The starting design is a 66-residue helical minibinder that lays its first two helices against a terminase from Bacillales, or possibly one domain of it.

Target: MAETNRDALRSMIETDLSAQLKDNKVTGHHFEDLLQDYLSLWDLKCKLIDDIKRNGIQVSGMHGPKSNPSIGDLHKTNDRMIKILDALGLKASPVEQDDGSKKKRSSNELI

Starting design: MSSSSSSAANIAYRAMAESLIEVAEEMSDEDVKKVLANVAKSTLEAIEDGDEEAEEFKERLRKILS

Modelled complex:
């Protein structure tokens, strides 16, 4: 159920990001490497989620329960995925938002 | 038919959040639900306002965290 949806989401993201990079003429090994890193982190994220589902937020230690290290790794992985999307320049460019137009401009997304 | 009028990054952020929220909704372990929901919350904060699909995920997230 959730596993099947993850595969569909992964494929949707890969297809969509690849198409948008091509449309914006954002090609080259740097951007392809970032996309591959994103997809690898997606796979790692799913493994970390599964570990937390299976083992919970605490695992057995010598002196009683200890924090599951996958929790910290999940946060780190998720943060890195967000940063990769930002580095790919795929955050919304200055789109006319109705929230007061305090826009973040990512004019450096190609570097 | 394409919904590509939305930002590309929003599509990816929604997928990242969706994968976490679906698992959190399936779990009965309250502590696990909260961990997954908090990661999804961080992801959704990267989305620009006005994305209706993201608002649905934010609402599902609020139910998990309530």
């Amino acid at each position: 159920m959730a596993e099947t949806n993850r595969d569909a989401l992964r494929s949707m993201i890969e297809t969509d990001l690849s198409a948008q990079l091509k449309d914006n003429k954002v090609t080259g090994h740097h951007f392809e490497d970032l996309l591959q890193d994103y997809l690898s982190l997606w796979d790692l994220k799913c493994k970390l989620i599964d570990d937390i589902k299976r083992n919970g937020i605490q695992v057995s230690g010598m002196h009683g329960p200890k924090s599951n290290p996958s929790i910290g790794d999940l946060h780190k992985t998720n943060d890195r995925m967000i940063k990769i999307l930002d580095a790919l320049g795929l955050k919304a460019s200055p789109v006319e938002q109705d929230d007061g137009s305090k826009k973040k401009r990512s004019s450096n997304e190609l570097i | 038919m394409s919904s590509s009028s939305s930002s590309a990054a929003n599509i990816a952020y929604r997928a990242m959040a969706e994968s976490l929220i679906e698992v959190a909704e399936e779990m009965s372990d309250e502590d696990v639900k909260k961990v997954l929901a908090n990661v999804a919350k961080s992801t959704l904060e990267a989305i620009e306002d006005g994305d209706e699909e993201a608002e649905e995920f934010k609402e599902r997230l609020r139910k998990i965290l309530s």

Every structure and binding outcome here comes from prediction, and none has been measured.

On the binder's first helix, Met16 nestles among target Tyr38, Trp42 and Met81, while Leu20 and Val23 cover target Ile49. On its second, Val32, Val35 and Val39 form a nonpolar stripe, and Thr43 hydrogen-bonds to target Asn78. Each candidate makes substitutions in the best binder so far, called the baseline.

Problem: True or false: Glu18 to Thr, Asp31 to Trp and Glu48 to Gly together strengthen predicted binding?

Solution: False; predicted binding gets much weaker, and the baseline stays. Thr18, on the first helix, lets go of target Leu9, while the bulky Trp31, on the second, reaches only target Ile57, as aspartate did. Gly48 gives up a faint loop contact. Binder Ala15 also loses target Leu9, and binder Ser19 its hydrogen bond to target Lys45, suggesting a loosened first helix.

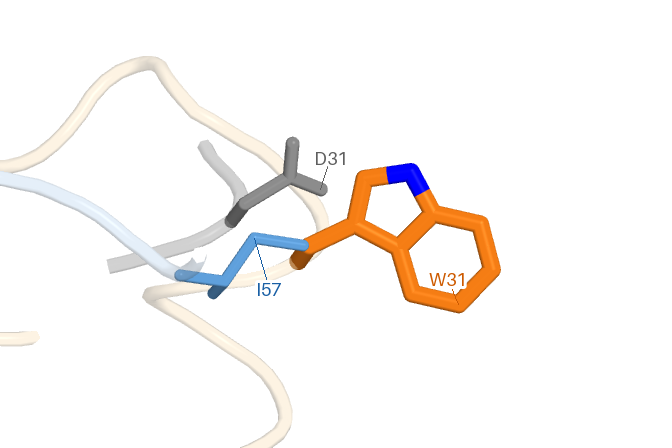
Asp31 to Trp beside target Ile57, with the old side chain gray, the new one orange and the target blue. Only one of the repeated predictions is pictured each time, with dashes for its possible hydrogen bonds; a bond that most other predictions lack is treated as absent in the text.

Problem: Does the candidate with Ala12 to Tyr and Val23 to Ile outperform the baseline?

Solution: No, it is predicted to underperform and is dropped. Tyr12 keeps target Leu85 and adds target Ile13, Asp16, Leu17 and Gln20, partly through hydrogen bonds, while Ile23 adds target Arg6. Yet the same helix loses contacts with target Leu9, Lys45 and Lys91. The larger side chains may gain their partners by displacing their neighbours.

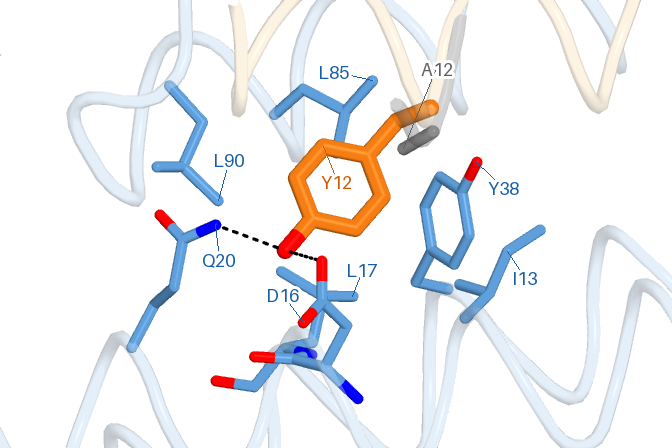
Ala12 to Tyr among target Ile13, Asp16, Leu17, Gln20 and Leu85.

Problem: Is the binder worse after Met16 to Gln, Glu18 to Phe and Ser19 to Asp?

Solution: No, it is expected to bind about the same, so the baseline stands. Gln16 trades packing against target Tyr38 and Trp42 for hydrogen bonds to target Tyr38 and Asn78. Asp19 turns serine's hydrogen bond with target Lys45 into a salt bridge, and Phe18 stays on target Leu9. The polar gains may just offset the lost packing.

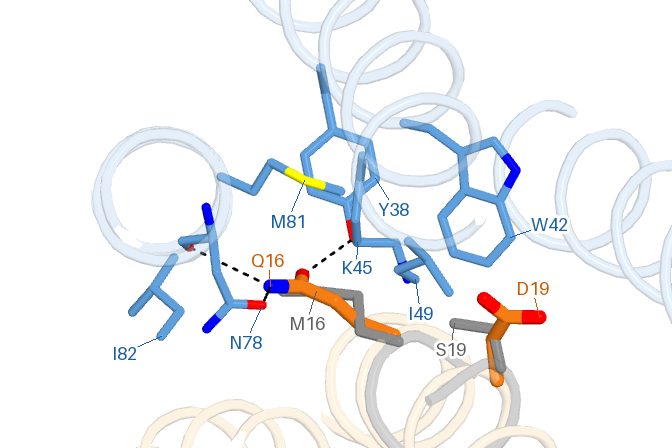
Met16 to Gln and Ser19 to Asp, with target Tyr38, Trp42, Lys45 and Asn78.

Problem: Would ordering Tyr13 to Leu with Glu22 to Asp give us a better binder?

Solution: Yes, a better binder by prediction, and both substitutions enter the baseline. On the first helix, Leu13 keeps target Leu85 but releases target Ile82, and the shorter Asp22 preserves the hydrogen bond to target Asn5. Leucine may fit this nonpolar patch more comfortably than tyrosine, though neither substitution is tested alone.

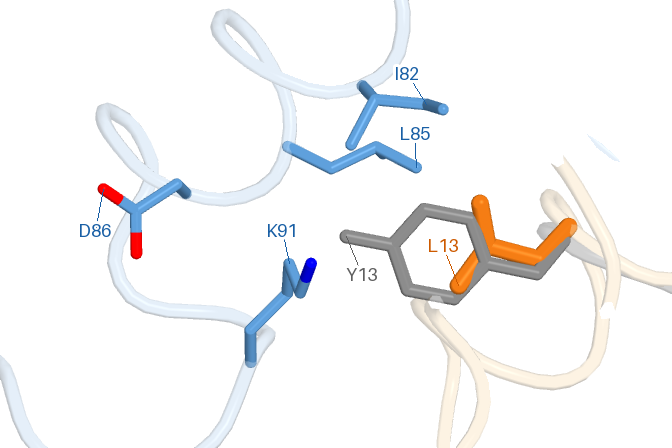
Tyr13 to Leu near target Ile82 and Leu85.

Problem: What impact do Ser5 to Ala and Glu48 to Pro have on binding strength?

Solution: Computed strength is essentially unaffected, and the candidate is set aside. Ala5 finds target Val95 where serine had no lasting partner, and Pro48 extends a glancing loop contact across target Ala92, Ser93 and Pro94. These additions lie outside the main helical site and seem to count for little.

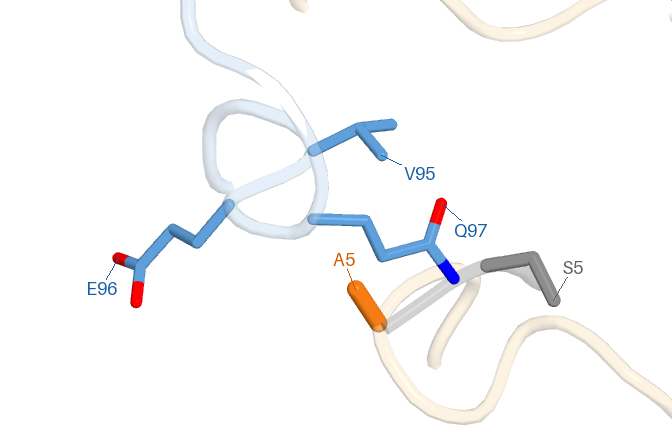
Ser5 to Ala near target Val95, with the old binder laid onto the new pose.

Problem: True or false: Met16 to Leu, Met27 to Leu and Asp31 to His strengthen predicted binding?

Solution: False; modelled binding gets far weaker, so none is kept. Leu27, in a loop, still meets target Lys53, and His31 still meets target Ile57. Leu16 rests against target Trp42, Lys45 and Met81 but no longer reaches target Tyr38. Branched leucine may fill this pocket less well than long, flexible methionine, although the other substitutions could share the blame.

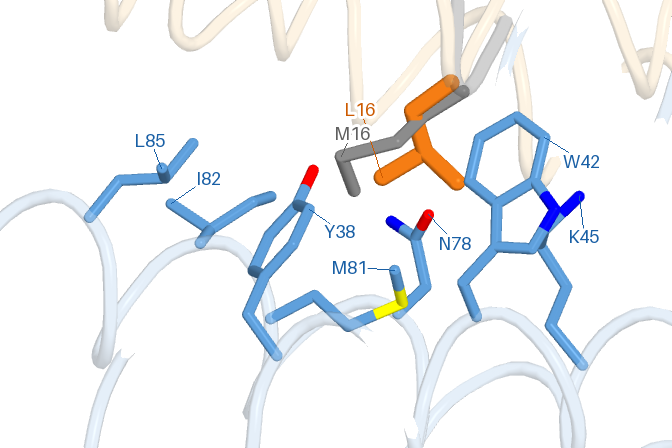
Met16 to Leu among target Tyr38, Trp42, Lys45 and Met81.

Problem: Does combining Ala15 to Met, Met16 to Ile and Val23 to Gln outperform the baseline?

Solution: No, it underperforms badly in the prediction and is discarded. The binder cannot be placed reliably, so only the old contacts offer clues. Ala15 fits against target Leu9, Ile13 and Trp42, where methionine may be too large. Ile16 brings branching to the neighbouring pocket, and Gln23 puts an amide where valine covered target Ile49. Any of these could unseat the helix.

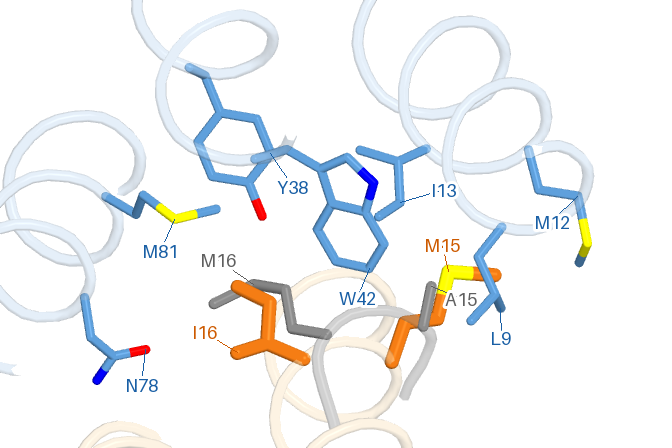
Met16 to Ile and Ala15 to Met, with target Leu9, Ile13, Tyr38 and Trp42.

Problem: Do Ser6 to Lys, Ile11 to Lys and Ser19 to Val leave us with a worse binder?

Solution: No, it is predicted to bind better and becomes the baseline. Lys11 exchanges isoleucine's contact with target Met12 for a salt bridge to target Asp16. Val19 gives up the hydrogen bond to target Lys45 and leans on target Trp42, while Lys6 finds no regular partner. Both pairing opposite charges and covering an aromatic ring plausibly help the first helix.

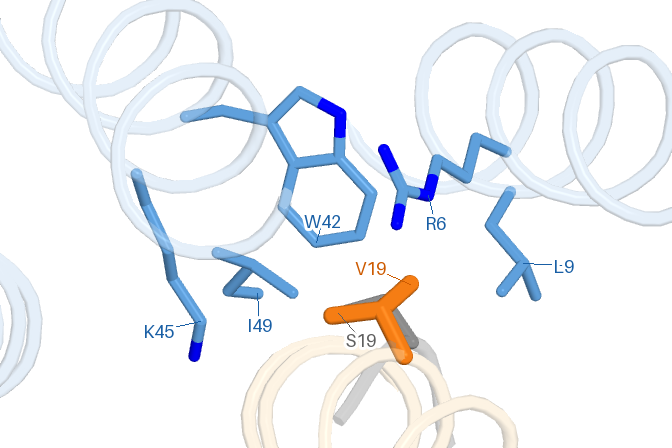
Ser19 to Val near target Trp42 and Lys45.

Problem: Would ordering Lys11 to Ile, Ala15 to Ser and Val19 to Ser improve on what we have?

Solution: No, the expected result is a worse binder, and the baseline holds. Ile11 touches target Asp16 but cannot pair with its charge. Ser15 keeps target Leu9 and Ile13 but loses target Trp42. Ser19 stays on that ring and regains the bond to target Lys45, apparently too little to repay a lost salt bridge and hydroxyls in nonpolar surroundings.

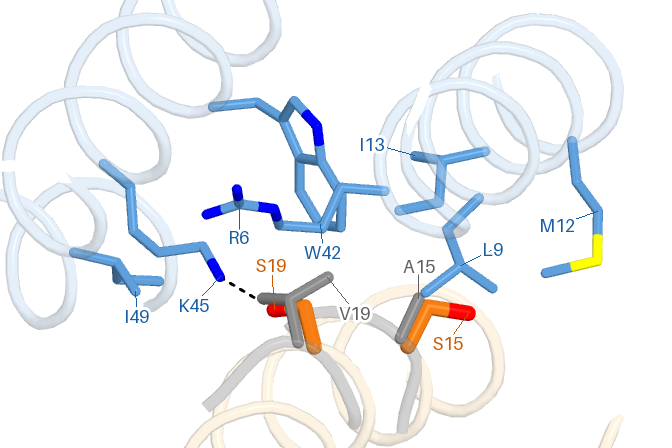
Ala15 to Ser and Val19 to Ser, with target Leu9, Ile13, Trp42 and Lys45.

Problem: How do Glu18 to Leu, Leu20 to Asp and Glu26 to Lys affect binding strength?

Solution: Predicted strength decreases sharply, and the candidate is rejected. No dependable model of the complex emerges. In the baseline's first helix, Glu18 contacts target Asn5 and Leu9, Leu20 lies against target Lys45, Ile49 and Leu74, and Glu26 forms a salt bridge with target Lys53. Disturbing all three may be more than this baseline tolerates.

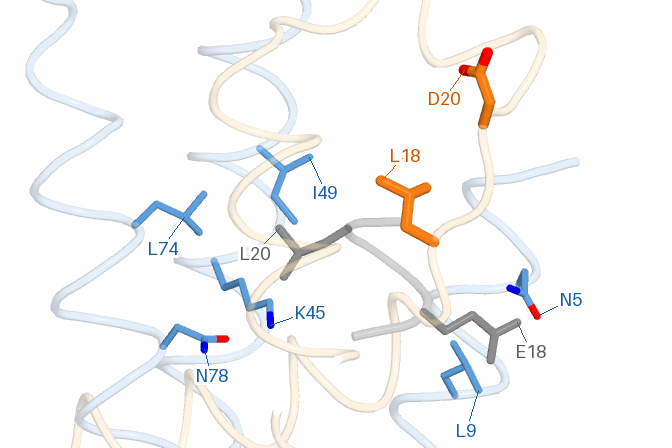
Leu20 to Asp and Glu18 to Leu, laid onto the earlier pose, near target Leu9, Lys45, Ile49 and Leu74.

Problem: True or false: Glu26 to Lys, Asp31 to Gly and Glu48 to Pro strengthen predicted binding?

Solution: True, computed binding improves, and all three are carried forward. The contacts do not explain why: Lys26 forfeits the salt bridge to target Lys53, Gly31 now only grazes target Ile57, and Pro48 loses a faint touch on target Ala92. Glycine and proline alter backbone preferences, so the benefit might lie in the binder's own shape.

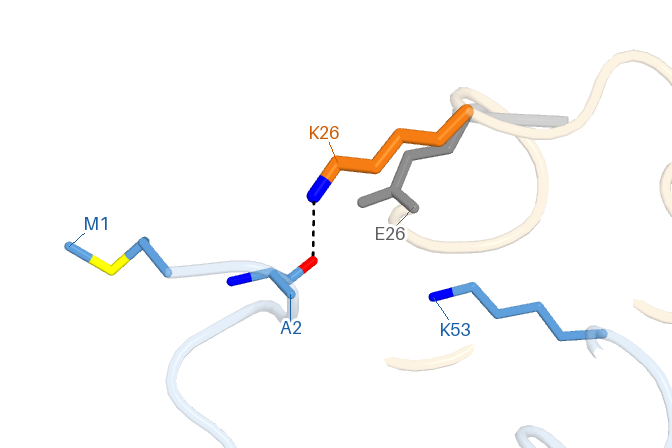
Glu26 to Lys near target Ala2 and Lys53.

Problem: Does the candidate with Met1 to Asn and Ala46 to Lys outperform the baseline?

Solution: No, they are predicted to perform alike, and the baseline remains. Binder position 1 makes no lasting contact either way. Lys46, on the second helix, rests more fully on target Ile82 than alanine does, presumably through its long carbon chain. Neither this nor contacts gained elsewhere with target Ile49 and Leu90 brings an evident benefit.

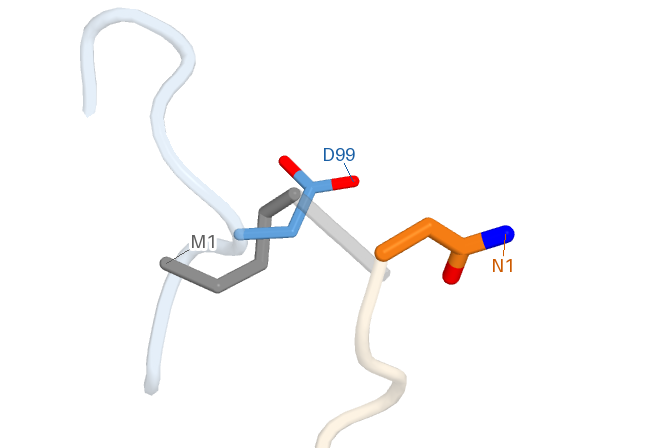
Met1 to Asn near target Asp99, with the old binder laid onto the new pose.

Problem: Is the binder worse after Glu18 to Leu, Leu20 to Asp and Glu56 to Ala?

Solution: No, modelled binding is about the same, and the baseline is retained. Leu18 only brushes target Leu9, like the glutamate before it, and Ala56, on the third helix, stays off the interface. Asp20 loses leucine's packing but forms a salt bridge with target Lys45, which may compensate. Binder Leu18, Asp20 and Lys26 fare very poorly together in the earlier candidate, so their effect seems to depend on the surrounding sequence.

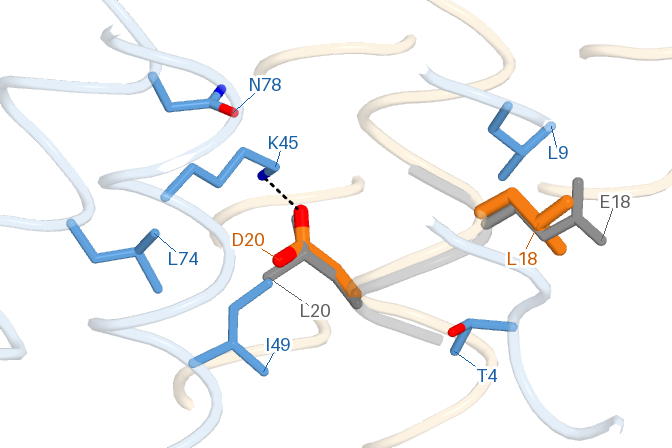
Leu20 to Asp and Glu18 to Leu, with target Leu9, Lys45, Ile49 and Leu74.

Problem: Would ordering Met1 to Leu, Leu13 to Ala and Glu18 to Phe give us a better binder?

Solution: No, the prediction is a worse binder, which is not kept. Ala13 touches target Leu90 instead of target Leu85, and binder Leu20 slips off target Leu74. Phe18 firms up the contact with target Leu9, while Leu1 remains free. Shrinking position 13 is a plausible cause, since alanine covers less nonpolar surface, but it is not isolated here.

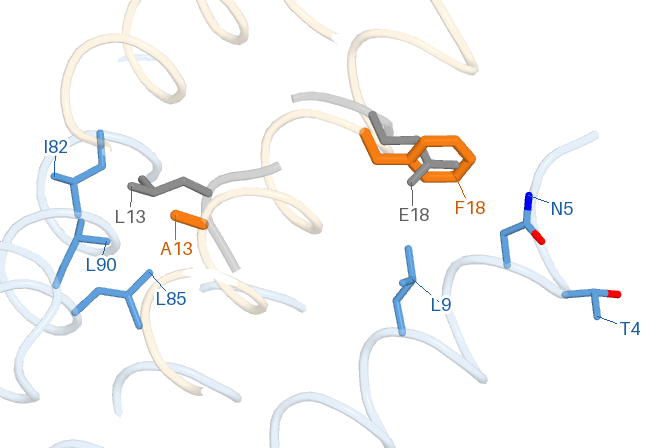
Glu18 to Phe and Leu13 to Ala, with target Leu9, Leu85 and Leu90.

Problem: What do Ala15 to Ser, Val19 to Ser and Ser42 to Thr do to binding strength?

Solution: Computed strength falls steeply, leaving the baseline in place. Both new serines lose target Trp42, although Ser19 hydrogen-bonds to target Lys45. Thr42, on the second helix, merely skims target Asp79 and Ile82. Binder Met16 loses its backbone bond to target Lys45, and binder Leu20 parts from target Lys45 and Leu74. This second setback with the serine pair suggests that the patch prefers nonpolar partners.

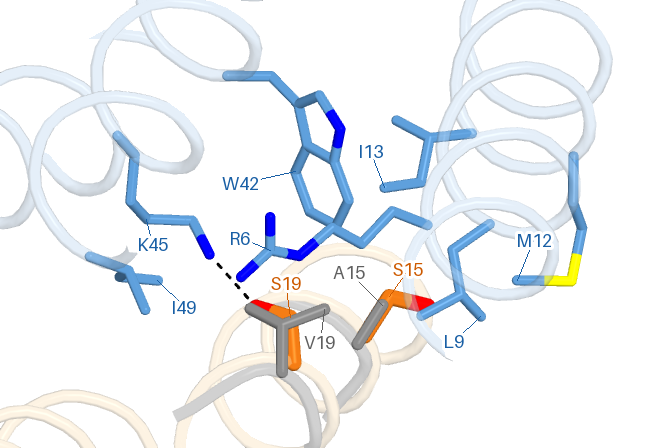
Ala15 to Ser and Val19 to Ser beside target Leu9, Ile13, Trp42 and Lys45.

Problem: True or false: Met1 to Asn, Ser2 to Asn and Met27 to Ser strengthen predicted binding?

Solution: False; predicted binding is essentially unchanged, and the baseline stays. The binder's first two residues have no stable partner before or after. Ser27 drops the loop's contact with target Lys53, while binder Ala8 gains target Leu17 and a backbone hydrogen bond to target Gln20. The loop contact appears either dispensable or compensated.

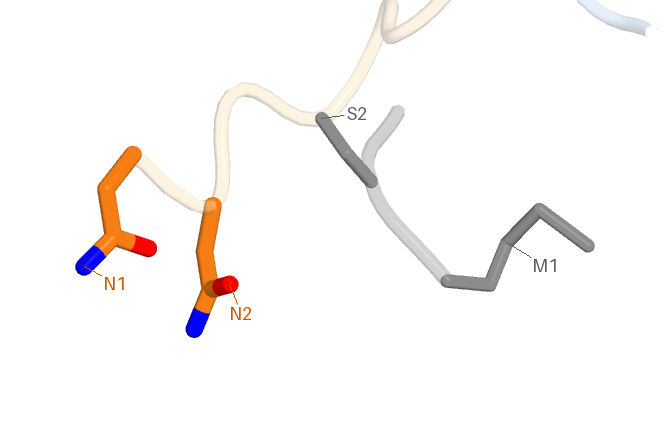
Met1 to Asn and Ser2 to Asn, with the old binder laid onto the new pose and no target residue near enough to draw.

The best design overall carries Ser6 to Lys, Ile11 to Lys, Tyr13 to Leu, Ser19 to Val, Glu22 to Asp, Glu26 to Lys, Asp31 to Gly and Glu48 to Pro. It is predicted to bind far better than the start, with a confidently modelled interface.

Final design: MSSSSKSAANKALRAMAEVLIDVAEKMSDEGVKKVLANVAKSTLEAIPDGDEEAEEFKERLRKILS

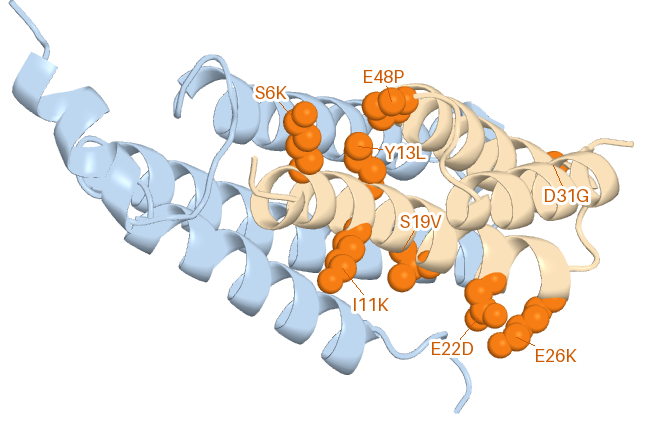
The whole final complex, target pale blue and binder pale orange, with side chains that differ from the start as orange spheres.

What, then, does this target want? The predictions favor a closely fitting, nonpolar face on the binder's first helix. Small Ala12 and Ala15 sit against target Ile13, Leu13 covers target Leu85, flexible Met16 reaches target Tyr38, Trp42 and Met81, and Val19 leans on target Trp42. Binder Leu20 and Val23 continue this face over target Ile49, while a positive side chain at binder position 11 pairs with target Asp16. On the second helix, Val32, Val35 and Val39 meet target Ile52, Ile71 and Leu74, and Thr43 bonds to target Asn78, though no candidate tests these four.

The predictions lean against bulk at binder positions 12 and 15, alanine at 13, leucine or isoleucine at 16, and serines at both 15 and 19, with the caution that each comes alongside other substitutions. Polar side chains at 16, 19 or 20 can break even when they find a partner, and extra peripheral contacts bring little. What the predictions favor most is keeping the first helix snugly seated around target Trp42.